The target is a fungal thioredoxin: MPVKAITSFEEFQKIINSGKPVVIDFWATWCGPCRVISPIFEKFSALEQYAGVEFYKVDVDEQPEIAQEVAVRAMPTFTLFKDGAKIKDLVGADPRGLEALVTSAAAL

The starting design is a 75-residue minibinder: SQRRLLERLQEAIFEIEPGDEEPVYRRLDEINGRRVSPRFREAVRRLRRIFEEREVGRYGMALEELERILEEEEQ

The site centres on the target's Trp30, Cys31, Gly32 and Pro33, with Arg35 nearby. It extends over loops carrying Val60, Asp61 and Val72 to Met75, and on to Val91 and Gly92. All structures and binding effects described here come from computation, and none has been measured.

At the start, the binder's Ile13 and Phe14 in helix 1 and Val56 and Tyr59 in helix 4 gather around the target's Trp30. Three binder loop residues, Glu17, Pro18 and Arg54, touch neighbouring parts of the site. Each round mutates the best design so far, called the reference, and is judged against it.

## Round 1: position 53

The variant with aspartate in place of Glu53 shows far poorer predicted binding. Glu53, in helix 3, only grazes the target's Arg73, yet the variant has no reliable bound pose. So faint a contact does not explain the loss. Glutamate stays.

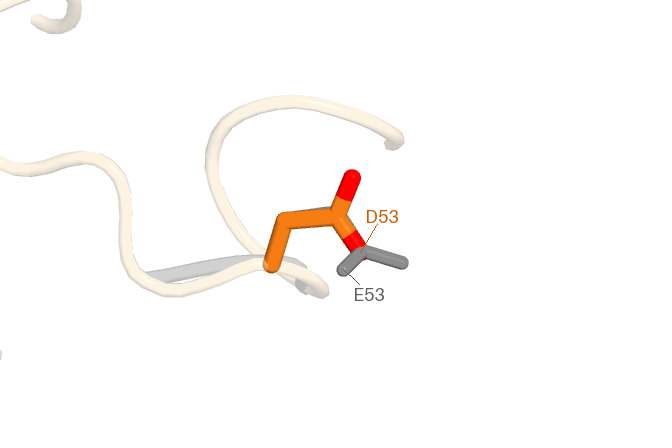
Aspartate in place of Glu53, with no target residue near enough to draw; close-ups show the old side chain in gray, the new in orange and target residues in blue. Here and below, any dashes link polar atoms that lie close in one sampled model; the text counts only contacts that most of the models share.

## Round 2: position 54

The binder bearing glutamine in place of Arg54 is predicted to fall far short of the reference. This loop arginine rests against the target's Arg73, and without it the binder cannot be placed with confidence. Arginines can stack despite their like charges, which glutamine may fail to mimic. The mutation is dropped.

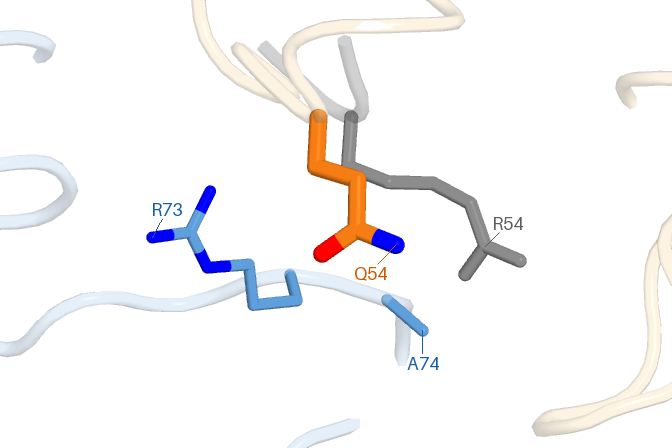
Glutamine in place of Arg54, beside the target's Arg73 and Ala74.

## Round 3: position 59

With isoleucine in place of Tyr59, predicted affinity goes up sharply. Both side chains reach the target's Trp30 from helix 4, but their neighbours rearrange. The binder's Leu63 now meets Trp30, Phe14 and Val56 leave it, and Phe14 picks up the target's Cys31. A compact aliphatic residue may let the helices settle better around the indole ring. This variant becomes the reference.

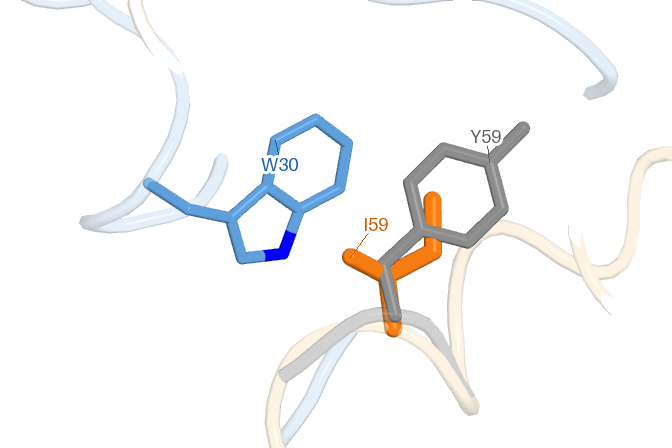
Isoleucine in place of Tyr59, beside the target's Trp30.

## Round 4: positions 14 and 60

The variant with tyrosine in place of Phe14 and lysine in place of Gly60 loses predicted affinity. Residue 14 keeps its backbone hydrogen bond to the target's Gly32 but trades contact with Arg35 for Trp30. In helix 4, Lys60 keeps glycine's backbone hydrogen bond to the target's Asp61 and also leans on that residue, while the binder's Leu63 leaves Trp30. This round alone cannot separate the two mutations, and neither is kept.

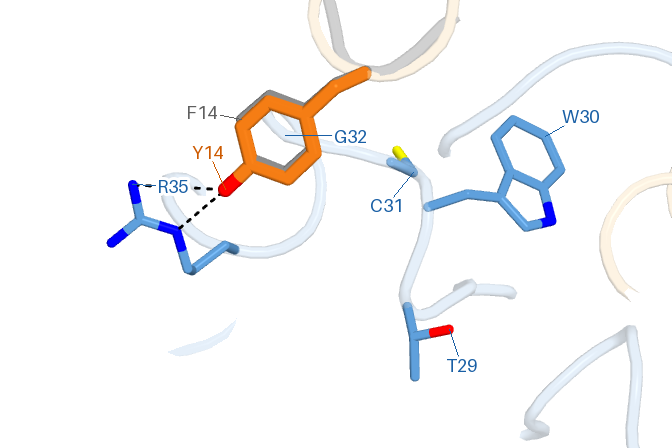
Tyrosine in place of Phe14, with the target's Thr29 to Gly32 and Arg35.

## Round 5: position 18

The variant with isoleucine in place of Pro18 shows poorer computed binding. The loop proline nestles against the target's Ala74, Met75, Val91 and Gly92, whereas isoleucine misses Met75. Proline's ring probably both fits this patch and steadies the loop, so it stays.

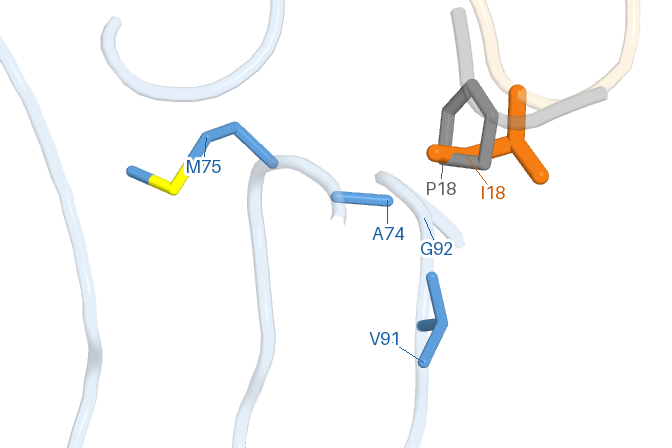
Isoleucine in place of Pro18, with the target's Ala74, Met75, Val91 and Gly92.

## Round 6: position 14

The binder bearing only tyrosine in place of Phe14 is predicted to perform like the reference. Tyrosine preserves the contacts with the target's Cys31, Gly32 and Arg35, including the backbone hydrogen bond, and adds Trp30 to no clear benefit. The loss in round 4 therefore points to Lys60, alone or combined with tyrosine. Phe14 remains.

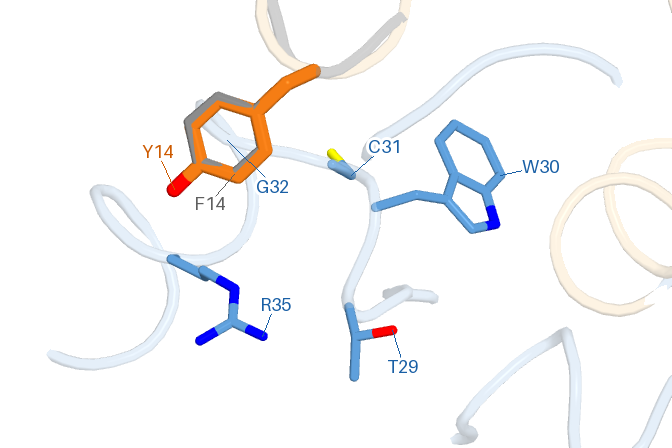
Tyrosine in place of Phe14, near the target's Trp30, Cys31, Gly32 and Arg35.

## Round 7: positions 32 and 61

With leucine in place of Asn32 and lysine in place of Met61, modelled affinity goes up. These binder positions, in helices 2 and 4, make no lasting contact with the target before or after, so the contacts do not explain the gain. An effect on the binder's own fold is possible, but neither mutation can be credited separately. Both enter the reference.

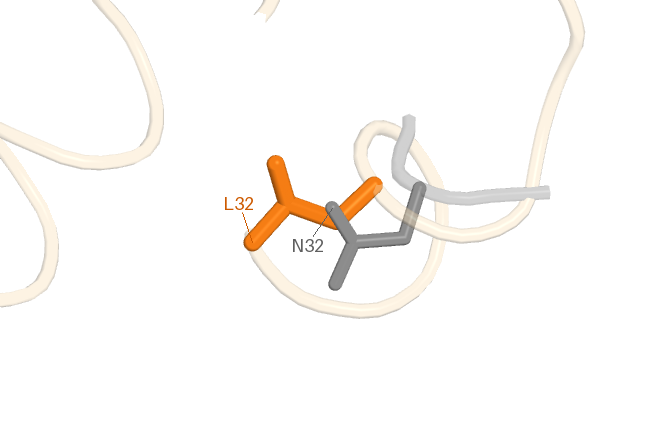
Leucine in place of Asn32, with no target residue near enough to draw.

## Round 8: position 56

The variant with proline in place of Val56 loses a great deal of predicted affinity. Valine lies against the target's Val60, Val72, Arg73 and Met75. Proline exchanges Val60 for Trp30, and the binder's Glu53 gains a backbone hydrogen bond to Arg73. Proline may fill this largely hydrophobic patch less well, or alter the backbone of helix 4. Valine is retained.

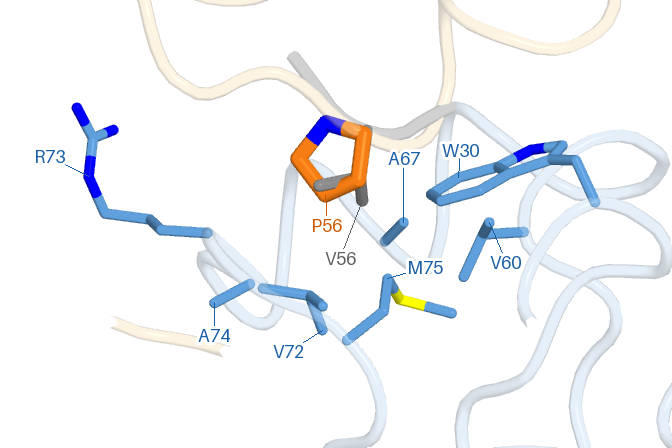
Proline in place of Val56, among target residues including Trp30, Val60, Val72, Arg73 and Met75.

## Round 9: position 63

The variant with phenylalanine in place of Leu63 shows much poorer predicted binding. Leucine touches the target's Trp30 from helix 4, while phenylalanine finds no stable contact. The binder's Ile16 comes onto Trp30, and Phe14 loses the target's Cys31. The rigid ring seems too bulky to take over leucine's role, and the reference stands.

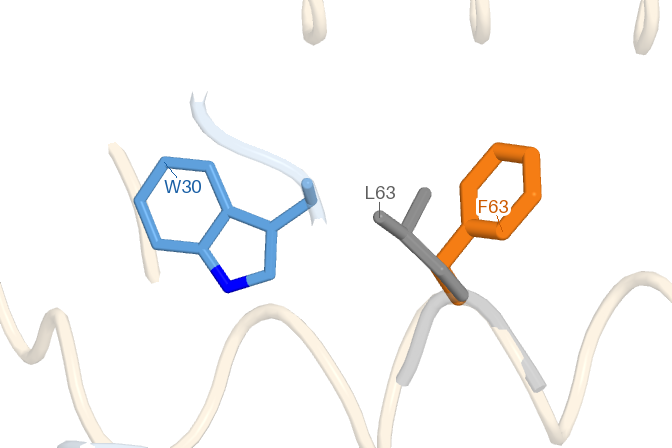
Phenylalanine in place of Leu63, with the target's Trp30.

## Round 10: positions 14 and 57

The binder bearing methionine in place of Phe14 and histidine in place of Gly57 is predicted to underperform the reference. Methionine holds the target's Gly32, hydrogen bond included, but lets go of Cys31 and Arg35. In helix 4, Gly57 only brushes the target's Val60, Asp61 and Pro64, whereas histidine presses on Pro64 and Gln68. The binder's Val56 also shifts from Val60 to Trp30. The missing ring at 14 or the added bulk at 57 could be responsible, and both mutations are dropped.

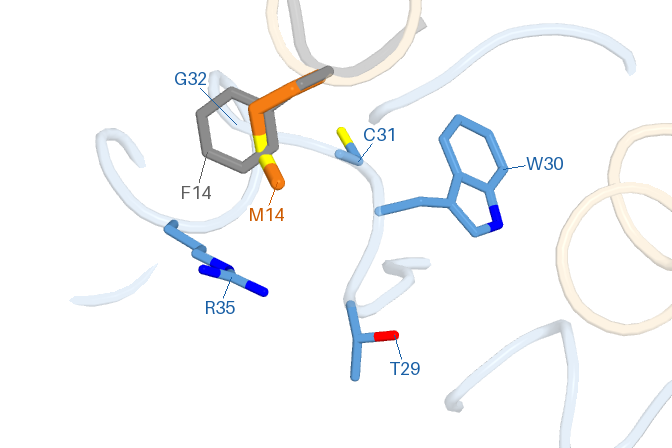
Methionine in place of Phe14, with the target's Thr29 to Gly32 and Arg35.

## Round 11: positions 14 and 60

With tyrosine in place of Phe14 and histidine in place of Gly60, computed affinity goes down steeply. Histidine touches the target's Asp61 but lacks glycine's backbone hydrogen bond to it, and residue 14 loses the target's Arg35. The binder's Val56 gains Trp30 while Leu63 leaves it. Since tyrosine alone is neutral in round 6, bulk at 60 is the likelier cause, perhaps by displacing helix 4. Neither mutation is kept.

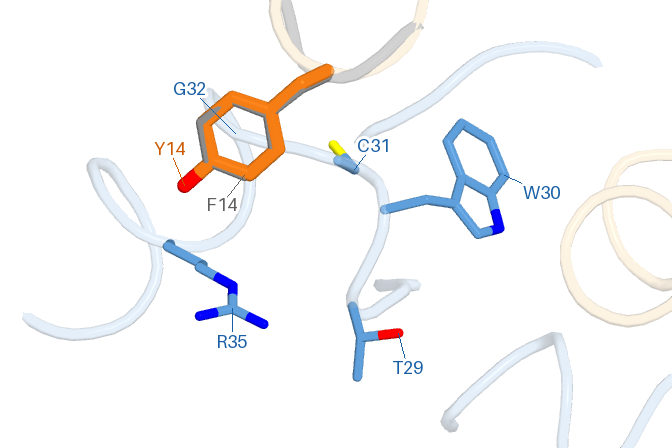
Tyrosine in place of Phe14, alongside the target's Trp30, Cys31, Gly32 and Arg35.

## Round 12: position 16

The variant with tryptophan in place of Ile16 gains predicted affinity. The loop isoleucine only skims the target's Trp30, Pro33 and Met75, while tryptophan settles against Trp30 and Ala74. The binder's Val56 also regains Trp30, and a close approach of like charges between Arg54 and the target's Arg73 disappears. The broad indole plausibly fills space that isoleucine leaves open. This variant is the new reference.

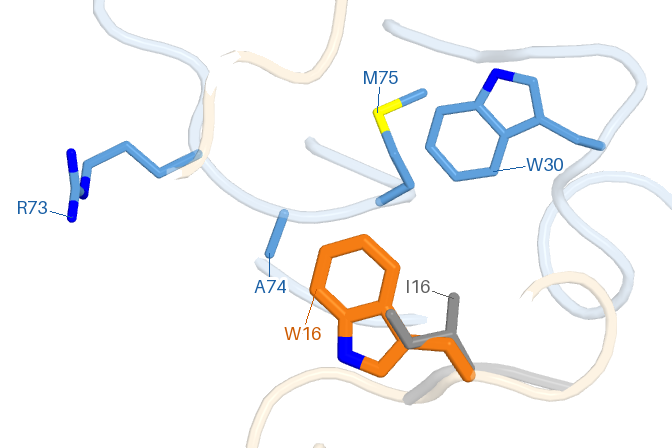
Tryptophan in place of Ile16, with the target's Trp30, Arg73, Ala74 and Met75.

## Round 13: position 53

The variant with methionine in place of Glu53 shows essentially unchanged predicted binding. In the current reference, Glu53 has a backbone hydrogen bond to the target's Arg73, which methionine scarcely reaches. Neither that bond nor the charge appears essential, so aspartate's loss in round 1 may reflect its shorter chain or weaker helix preference. Glu53 stays.

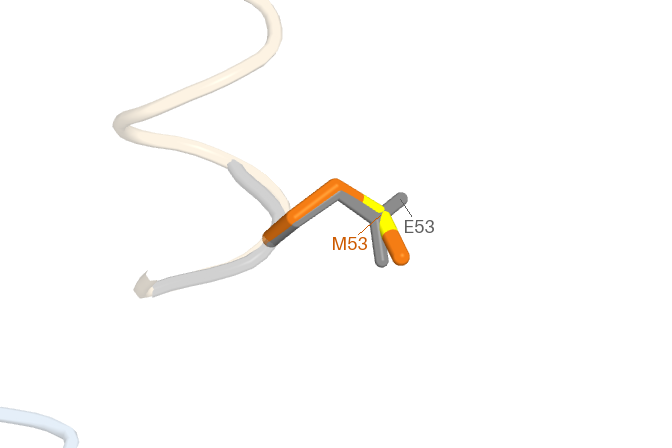
Methionine in place of Glu53, with no target residue near enough to draw.

## Round 14: positions 18 and 57

The binder bearing methionine in place of Pro18 and arginine in place of Gly57 is predicted to trail the reference by a wide margin. Pro18 covers the target's Ala74, Met75, Val91 and Gly92, and Gly57 lies lightly by Val60, Asp61 and Pro64, but the variant yields no trustworthy pose to compare. A looser loop, crowding at 57, or both may be at work. The reference is unchanged.

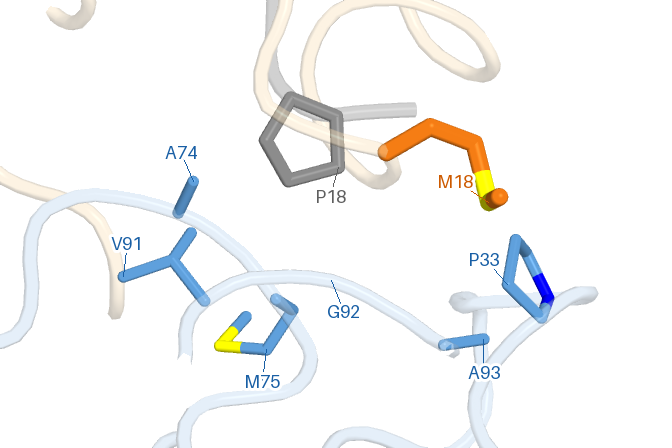
Methionine in place of Pro18, among target residues including Ala74, Met75, Val91 and Gly92.

## Round 15: position 13

With methionine in place of Ile13, predicted affinity holds steady. Both residues contact the target's Trp30 from helix 1, suggesting that the indole accepts either a branched or an unbranched nonpolar chain here. Isoleucine is retained.

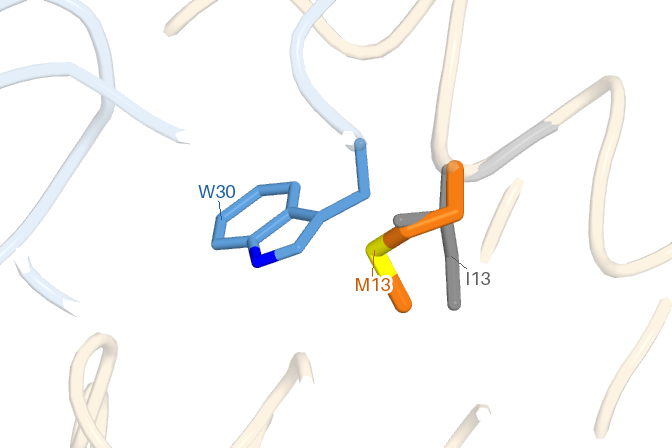
Methionine in place of Ile13, beside the target's Trp30.

## Round 16: position 13

The variant with lysine in place of Ile13 loses much of its predicted affinity. Isoleucine sits against the target's Trp30, whereas with lysine no dependable complex emerges. Because the similarly long methionine is tolerated, the likely cost is a charge in a hydrophobic contact. The mutation is dropped.

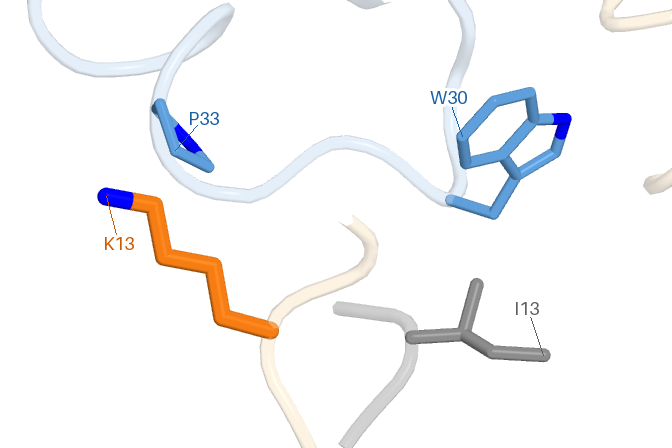
Lysine in place of Ile13, laid onto the earlier design's pose, with the target's Trp30 and Pro33.

## The best design and what the target wants

The highest-ranked design is: SQRRLLERLQEAIFEWEPGDEEPVYRRLDEILGRRVSPRFREAVRRLRRIFEEREVGRIGKALEELERILEEEEQ

It carries tryptophan in place of Ile16, leucine in place of Asn32, isoleucine in place of Tyr59 and lysine in place of Met61. Its interface is modelled with confidence, and its predicted binding is far better than that of the start.

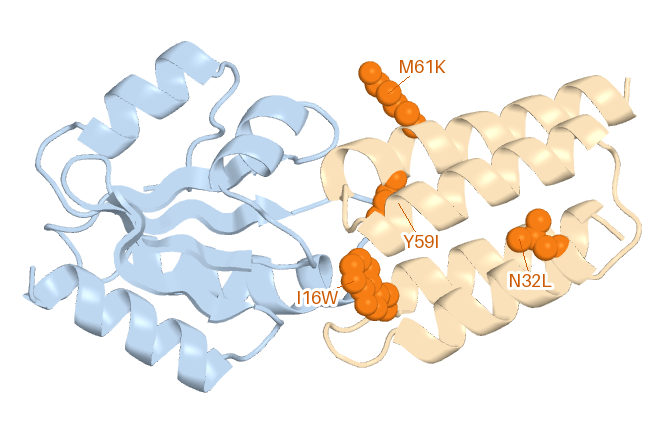
The whole final complex, with the target in pale blue, the binder in pale orange and side chains that differ from the start as orange spheres.

The predictions favor a fitted hydrophobic collar around the target's Trp30: isoleucine or methionine at binder position 13, tryptophan at 16, isoleucine at 59 and leucine at 63. Beside it, they favor phenylalanine or tyrosine at 14, with a backbone hydrogen bond to the target's Gly32. Proline at 18 and valine at 56 suit the patches around the target's Met75, and arginine at 54 suits its Arg73. Glutamate and methionine both serve at 53, and the binder's Leu32 and Lys61 are favored as a pair.

Glycine looks safest at binder positions 57 and 60, although larger residues there appear only in double mutants. The predictions argue against lysine at 13, isoleucine at 18, aspartate at 53, glutamine at 54, proline at 56, and bulky aromatic rings at 59 and 63.